# Side-chain requirements of a nanobody directed at a MarR-type protein

The target was an HTH marR-type domain-containing protein from Actinomycetes: MDHSRRNLPQLLGEGRRWFEEALLAALAAAGAVPVSPTQAQLFSVLDEEGTTVAELARRMGVTRQTAHQAVHGLVAAGLLEQTPDPASARQRLIRRTAEGTRVHARAEEVLAALEERLAERIGAEAVAALRAALETPWGPPPAPDGGQGPAG

The starting binder was a nanobody (VHH): EVQLVESGGGVVQPGGSLRLSCAASGFTVSKYFLYWYRQAAGIERELIARITRLGTVWYVDSVKGRFTISRDNSENTMYLQMNSLRAEDTGLYYCAARDLESIPDLDPKYWGQGTLVTVSS

This is the structural model for those sequences.
Amino acid sequence: MDHSRRNLPQLLGEGRRWFEEALLAALAAAGAVPVSPTQAQLFSVLDEEGTTVAELARRMGVTRQTAHQAVHGLVAAGLLEQTPDPASARQRLIRRTAEGTRVHARAEEVLAALEERLAERIGAEAVAALRAALETPWGPPPAPDGGQGPAG
Amino acid sequence: EVQLVESGGGVVQPGGSLRLSCAASGFTVSKYFLYWYRQAAGIERELIARITRLGTVWYVDSVKGRFTISRDNSENTMYLQMNSLRAEDTGLYYCAARDLESIPDLDPKYWGQGTLVTVSS
Repeated sequence: MDHSRRNLPQLLGEGRRWFEEALLAALAAAGAVPVSPTQAQLFSVLDEEGTTVAELARRMGVTRQTAHQAVHGLVAAGLLEQTPDPASARQRLIRRTAEGTRVHARAEEVLAALEERLAERIGAEAVAALRAALETPWGPPPAPDGGQGPAG
Repeated sequence: EVQLVESGGGVVQPGGSLRLSCAASGFTVSKYFLYWYRQAAGIERELIARITRLGTVWYVDSVKGRFTISRDNSENTMYLQMNSLRAEDTGLYYCAARDLESIPDLDPKYWGQGTLVTVSS
């Protein structure tokens, strides 16, 4: 049987979805307010000191409108709040509320437990190697060749 | 019977250091998620640090960079190294352990009695 191998971005995306689906299911079973995968991603990339909507959009790889919609949903759920940015009167910082901080800590514990479940299935050494590879800095992606030089 | 016993608490000046220990009996620390919680007067217990069975650590932001959780499987003991202590770190510090019987059940199963840390100016 000769199937083409899935490329690495596909595999990483599948791994991310495995964790996200299980996390959201576990939080729902515990009675947490439902959140979308986009809201969960936004929630996970916040700084404790606060993060602007523009920076959230950049970290998430989405438009400012998409990040703004996710922020509004999480504010309505009581998990985030907006505060004035002391460094800029024109910007607001998005921070977790006290309830948001508690929910974040619980989500981190679910994710840690899921990682252990994965280790039971595929082996602790495999999970450790995956974690080590992802935590190693990869440097910037290669830039496209801007010149017309012949190979030498 | 399972028992967790904290020690190492005391009075320290701001900027000082303490090392807390949590000695376990009745179970093997390497098979559990291990936690440090703290409780200031009049406030609910706050999870501050966790180490998984695989050794993956997590810290609440207020202690990140200042506190280090670790364990010594040969001594069946967990530790919390606390550096650069501040007045707001004052409280009772509890160790706790959780098995992974069910993912939705996230409350620790076993708790110590607590050790008092006082950071006085």

The site lay mainly along a target helix, where acidic Glu108, Glu109, Glu116 and Glu120 surrounded the small side chains of Ala112 and Ala113. All three of the binder's CDR loops touched this helix. Residues are numbered sequentially along each chain, without an antibody scheme.

All structures and binding outcomes described here were computed by prediction rather than measured. Each round altered the best binder so far, called the reference, and was judged against it.

## Round 1. Positions 35 and 53

Together, p.Tyr35Val and p.Arg53Tyr were predicted to weaken binding greatly. In CDR1, Tyr35 had hydrogen-bonded to target Glu109, while Arg53 in CDR2 had formed salt bridges with target Glu116 and Glu120. The variant could not be placed reliably, perhaps because it lacked both the hydroxyl and the positive charge.

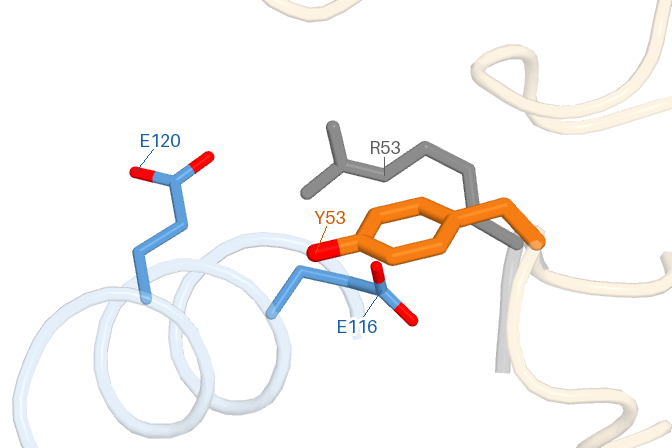
The p.Arg53Tyr change overlaid on the earlier pose, with the old side chain gray, the new one orange, and target Glu116 and Glu120 blue. Throughout, dashed lines are the polar contacts of just the one model drawn; the discussion ignores those that don't recur across predictions.

## Round 2. Position 33

The CDR1 change p.Phe33Trp was predicted to diminish binding. Phe33 had rested against target Ala112, Ala113 and Glu116. No dependable pose emerged with tryptophan, whose larger ring may have fitted this alanine patch poorly.

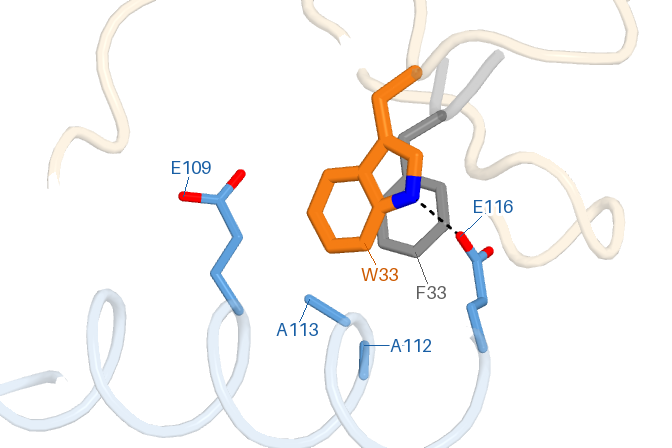
The p.Phe33Trp change beside target Ala112, Ala113 and Glu116.

## Round 3. Position 50

In CDR2, p.Arg50Asn brought a large predicted loss. Arg50 had lain against target Glu109 and formed a salt bridge with it. Short, neutral asparagine cannot supply that charge pairing, which may explain why the binder's placement became uncertain.

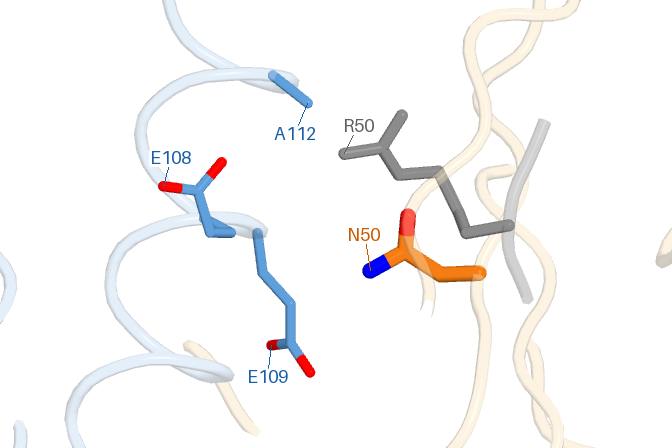
The p.Arg50Asn change near target Glu108, Glu109 and Ala112.

## Round 4. Positions 33 and 100

Combining p.Phe33Trp with p.Leu100Pro was predicted to diminish binding sharply. Leu100, in CDR3, had touched target Ala113 and made a backbone hydrogen bond to target Arg117. No clear pose was found. The loss exceeded that with Trp33 alone, suggesting an added cost from proline's constrained backbone.

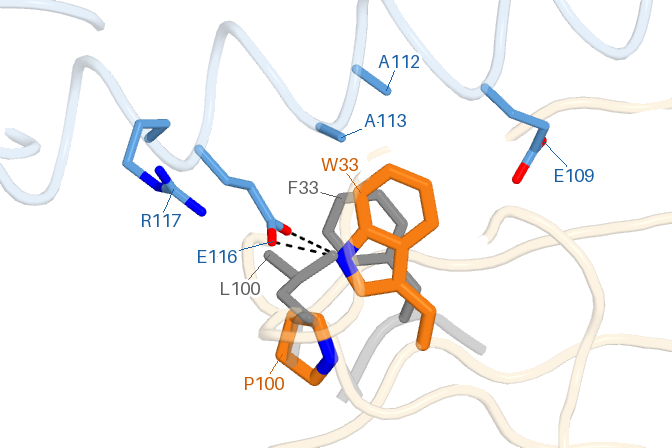
The p.Phe33Trp and p.Leu100Pro changes with target Ala112, Ala113, Glu116 and Arg117.

## Round 5. Positions 54 and 100

A large predicted loss followed p.Leu54Val with p.Leu100Pro. Leu54, in CDR2, had met target Glu116 through packing and a backbone hydrogen bond. Branched valine and rigid proline might each have distorted a contacting loop, but the pose was too uncertain to tell.

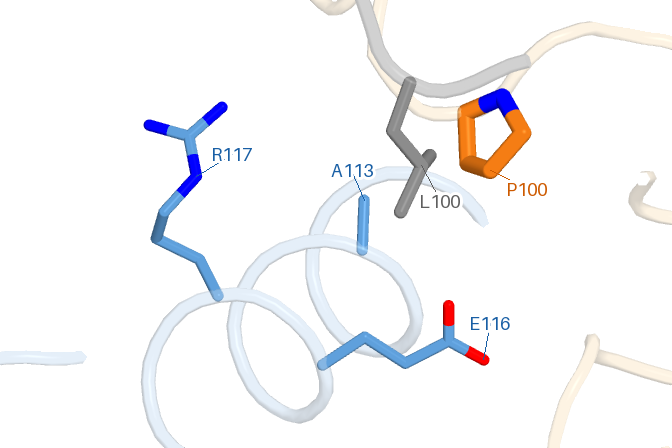
The p.Leu100Pro change beside target Ala113, Glu116 and Arg117.

## Round 6. Position 52

On its own, p.Thr52His was predicted to weaken binding severely. The small CDR2 threonine had hydrogen-bonded to target Glu116. Histidine yielded no trustworthy arrangement and was plausibly too bulky to take over that bond.

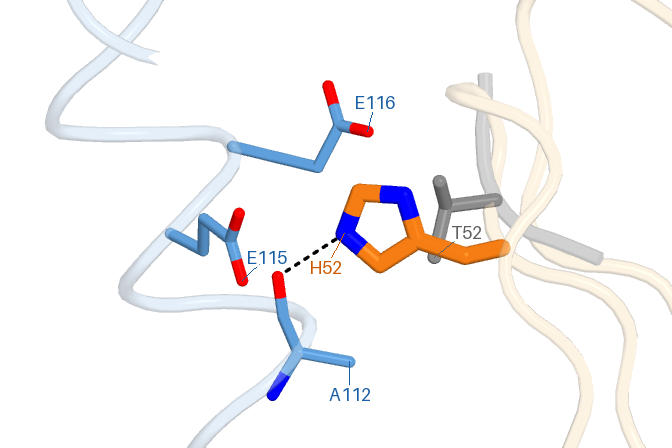
The p.Thr52His change near target Ala112, Glu115 and Glu116.

## Round 7. Positions 50 and 54

The CDR2 pair p.Arg50Ile and p.Leu54Asp gave a large predicted loss. Isoleucine removed the charge paired with target Glu109, and aspartate introduced an acid where leucine had touched target Glu116. Lost attraction or new repulsion could account for the poorly defined complex.

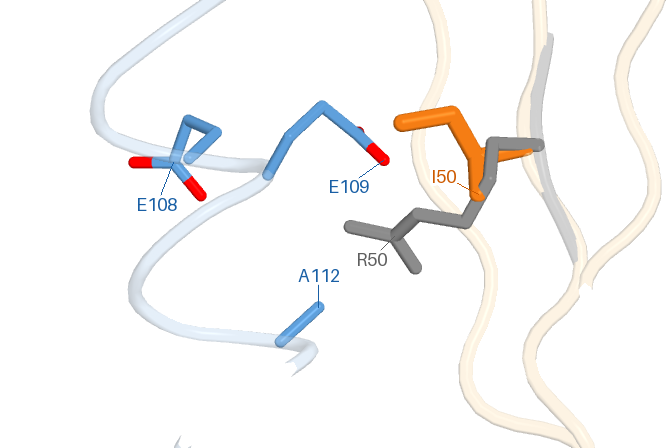
The p.Arg50Ile change overlaid on the earlier pose, with target Glu108, Glu109 and Ala112.

## Round 8. Position 35

The CDR1 change p.Tyr35His was predicted to strengthen binding and entered the reference. Histidine kept the hydrogen bond to target Glu109 without tyrosine's packing.

The smaller ring may have let CDR3 settle differently. Binder Glu101 gained a backbone hydrogen bond to target Arg117, Ile103 shifted from target Arg117 to Leu114, and Pro104 reached target Ala29, although Leu100 lost contact with target Glu116.

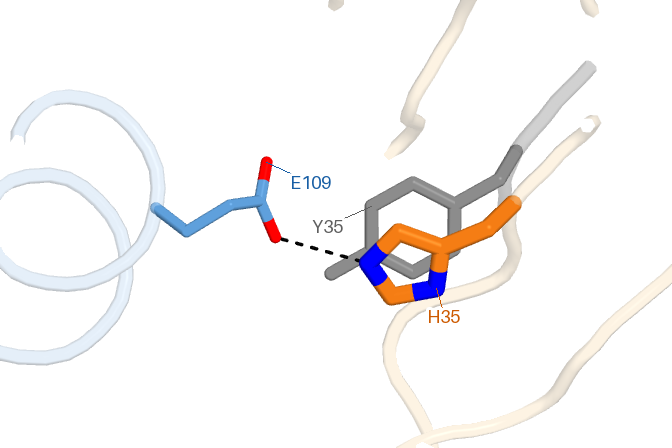
The p.Tyr35His change beside target Glu109.

## Round 9. Positions 53 and 100

Pairing p.Arg53Lys with p.Leu100Ile was predicted to weaken binding. Lys53 kept the salt bridge to target Glu120 but lost that to Glu116, and Ile100 no longer packed against target Ala113. Both backbone hydrogen bonds survived, suggesting that side-chain shape mattered at one or both positions.

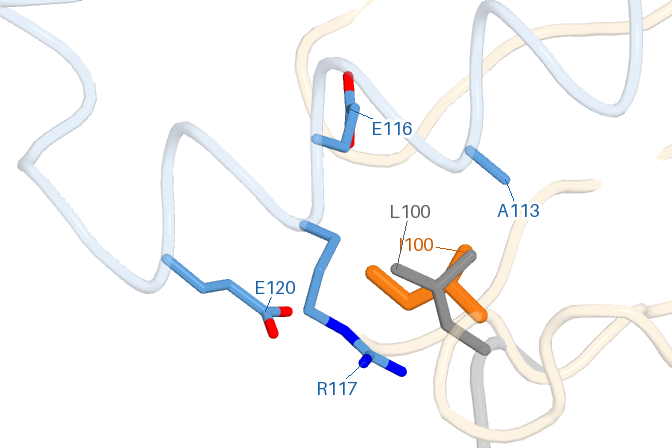
The p.Leu100Ile change with target Ala113, Glu116 and Arg117.

## Round 10. Positions 50 and 58

With p.Arg50Gln and p.Trp58Tyr, the predicted loss was large. Trp58, in CDR2, had covered target Ala105 and Glu108, but the new contacts could not be established. Losing the salt bridge from Arg50 to target Glu109 was a likely cause, as in round 3, though tyrosine's share remained unknown.

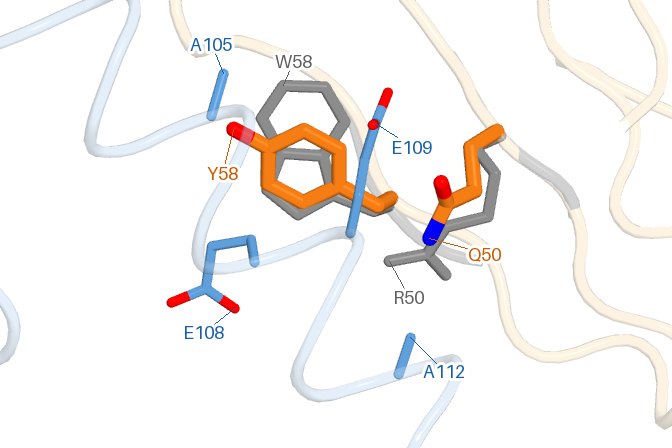
The p.Arg50Gln and p.Trp58Tyr changes near target Ala105, Glu108 and Glu109.

## Round 11. Positions 50 and 103

The changes p.Arg50Pro and p.Ile103Phe were predicted to diminish binding greatly. Pro50 made no lasting contact in place of the bridge to target Glu109, and binder Arg53 lost its backbone bond to target Glu116. In CDR3, Phe103 touched target Ala113 as well as Leu114, and Asp107 paired with target Arg106, but these additions apparently could not compensate.

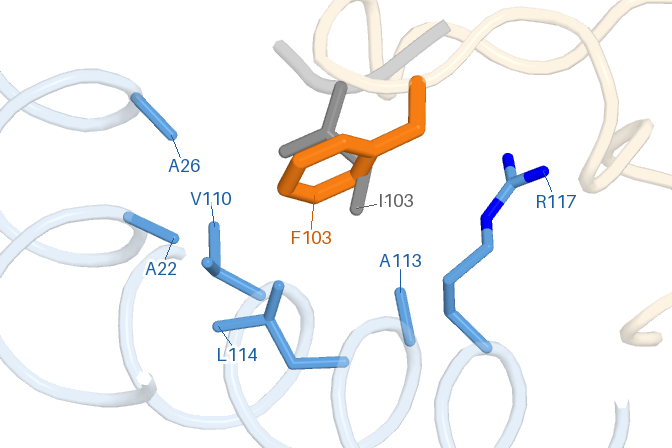
The p.Ile103Phe change among target Ala113, Leu114 and Arg117.

## Round 12. Positions 33 and 54

Introducing p.Phe33Arg and p.Leu54His produced a large predicted loss. Both original side chains were hydrophobic and had packed against target Glu116. Their polar replacements gave no reliable pose, suggesting that even on this acidic helix, added positive charge could not stand in for packing.

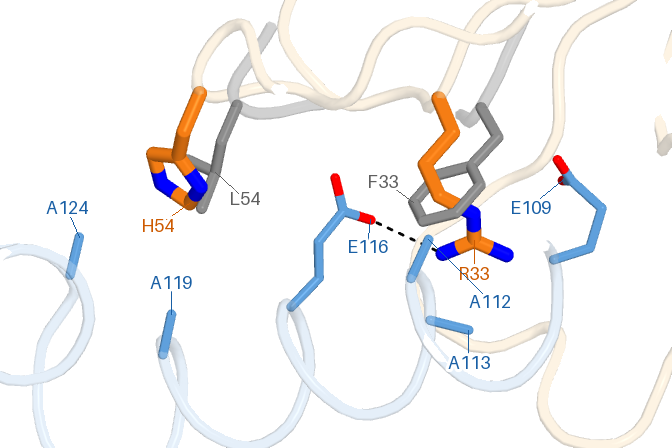
The p.Phe33Arg and p.Leu54His changes with target Ala112, Ala113 and Glu116.

## Round 13. Position 58

Predicted binding was essentially unchanged by p.Trp58Phe, and the reference was retained. Phenylalanine covered target Ala105 and Glu108 as tryptophan had, while binder Arg50 gained a hydrogen bond to the backbone of target Glu108. A single ring therefore seemed sufficient.

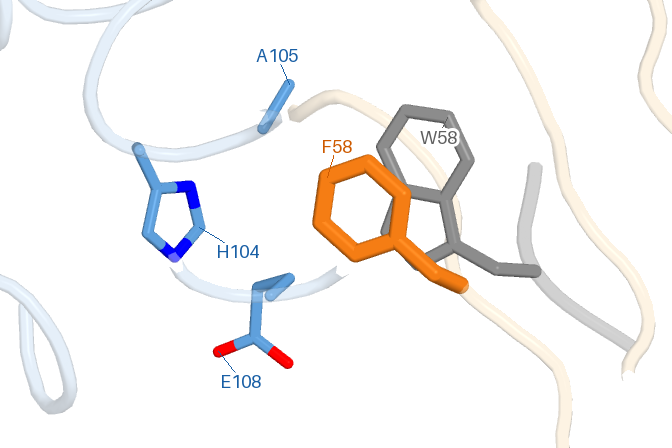
The p.Trp58Phe change beside target His104, Ala105 and Glu108.

## Round 14. Positions 52 and 53

The adjacent changes p.Thr52Asn and p.Arg53Asn were predicted to weaken binding drastically. Both original CDR2 residues had engaged target Glu116, and Arg53 also reached target Glu120. The pose became uncertain, probably because two neutral amides could not reproduce this network.

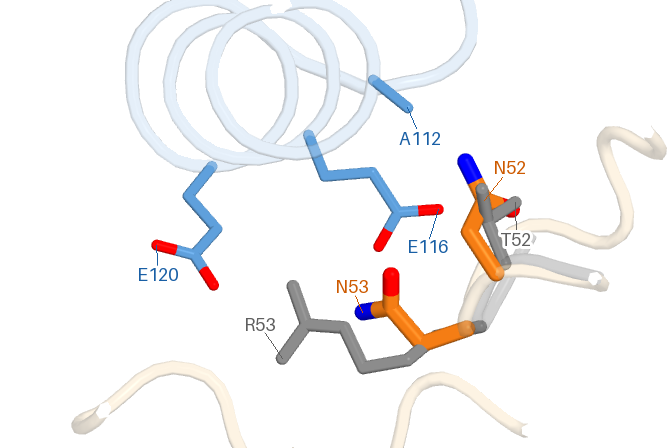
The p.Thr52Asn and p.Arg53Asn changes overlaid on the earlier pose, with target Ala112, Glu116 and Glu120.

## Round 15. Positions 35 and 100

The reversion p.His35Tyr, made with p.Leu100Pro, led to a large predicted loss. Tyr35 still bonded to target Glu109, but Pro100 only grazed target Ala113 and Glu116 and lacked the backbone bond to Arg117. CDR3 also lost its contacts with target Leu114 and Ala29, and binder Arg98 its salt bridge to target Glu109. Proline may have distorted the loop, although undoing round 8 could also have contributed.

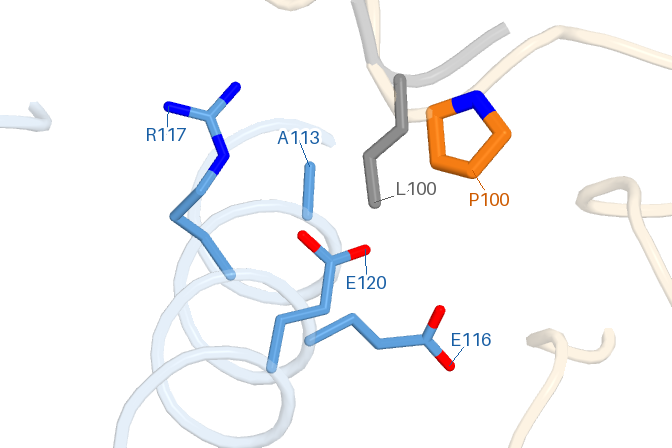
The p.Leu100Pro change near target Ala113, Glu116, Arg117 and Glu120.

## Round 16. Positions 56 and 58

In CDR2, p.Thr56Asn and p.Trp58Phe were predicted to boost binding, and both were carried forward. Thr56 had made no stable contact, whereas Asn56 brushed target Glu115 and Arg131. Phe58 added target His104 to the existing packing, binder Arg50 bonded to the backbone of target Glu108, and framework Asp61 gained a salt bridge with target Arg96. Since Phe58 alone had been neutral, the gain probably arose from Asn56 or the combination.

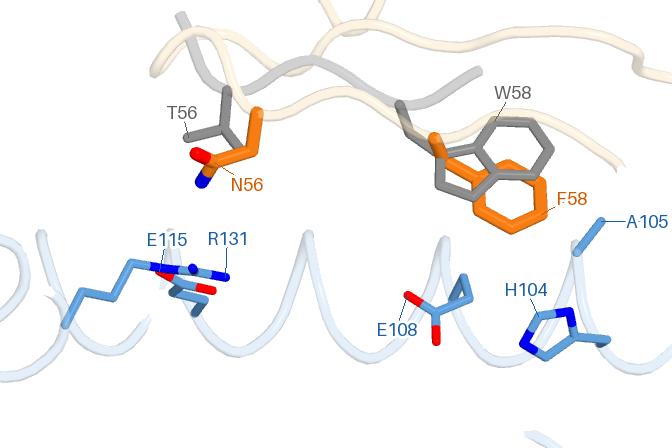
The p.Thr56Asn and p.Trp58Phe changes with target His104, Glu108, Glu115 and Arg131.

## Round 17. Positions 103 and 104

The CDR3 changes p.Ile103Leu and p.Pro104Val gave a predicted gain and joined the reference. Ile103 had by then rested only on target Arg117, while Leu103 also reached target Leu114. Pro104 had skimmed target Ala30, while Val104 packed against both Ala29 and Ala30. Fuller nonpolar contact was a plausible explanation, though neither change was tested alone.

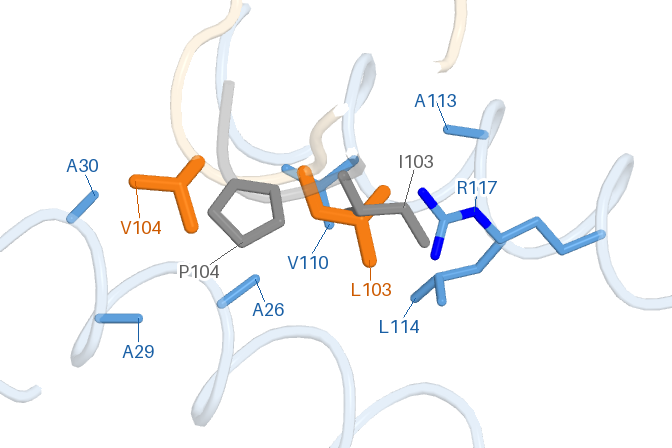
The p.Ile103Leu and p.Pro104Val changes among target Ala29, Ala30, Leu114 and Arg117.

## Round 18. Positions 50 and 103

Together, p.Arg50His and p.Leu103Glu were predicted to diminish binding and were not kept. His50 hydrogen-bonded to target Glu109, but lacked arginine's salt bridge and its bond to the backbone of target Glu108. Glu103 exchanged packing on target Leu114 and Arg117 for a salt bridge with the latter. The new polar contacts apparently did not repay those lost.

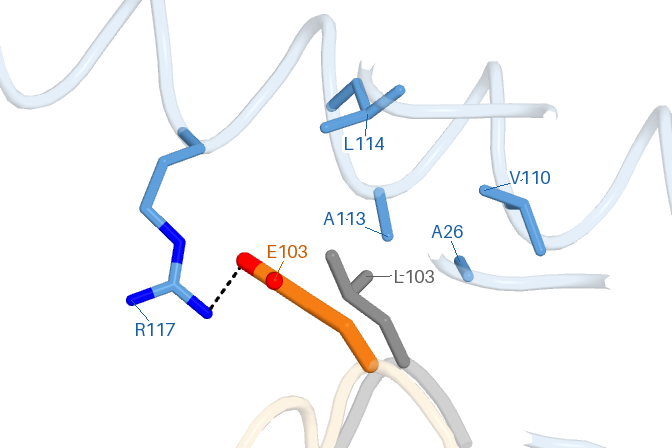
The p.Leu103Glu change beside target Leu114 and Arg117.

## The resulting design and what the target favored

The best design was the reference established in round 17: EVQLVESGGGVVQPGGSLRLSCAASGFTVSKYFLHWYRQAAGIERELIARITRLGNVFYVDSVKGRFTISRDNSENTMYLQMNSLRAEDTGLYYCAARDLESLVDLDPKYWGQGTLVTVSS

It carried p.Tyr35His, p.Thr56Asn, p.Trp58Phe, p.Ile103Leu and p.Pro104Val. The predicted gain over the start was large, and the interface was modelled with moderate confidence.

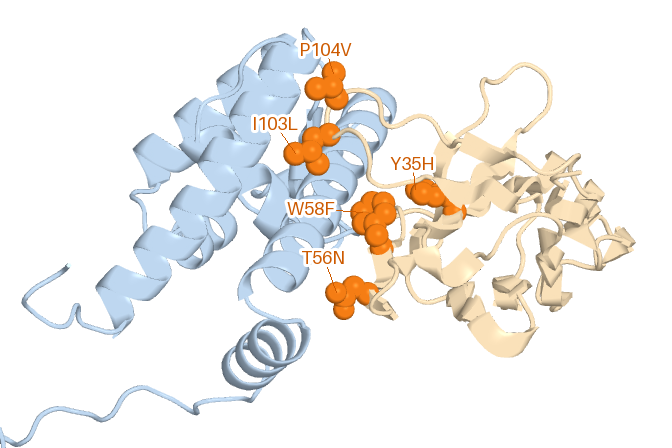
The final complex, with the target pale blue, the binder pale orange and side chains differing from the start as orange spheres.

The predictions favored a binder anchored on two target glutamates. Target Glu109 was best served by salt bridges from binder Arg50 and Arg98 and a hydrogen bond from the compact His35. Target Glu116 was met by the small hydroxyl-bearing Thr52, the hydrophobic Leu54 and the positive Arg53, which also bridged to target Glu120.

Around these anchors, the models preferred moderately sized nonpolar side chains on the binder: phenylalanine at 33, leucine at 100, and the Leu103 and Val104 pair. Leu106 added packing but was never varied. Position 58 accepted tryptophan or phenylalanine, the latter doing best beside polar Asn56.

The predictions argued against replacing binder Arg50 or placing bulkier rings at 33 or 52. Proline at 100 and substitutions at 53 or 54 also accompanied predicted losses every time, although these were only tried alongside other changes.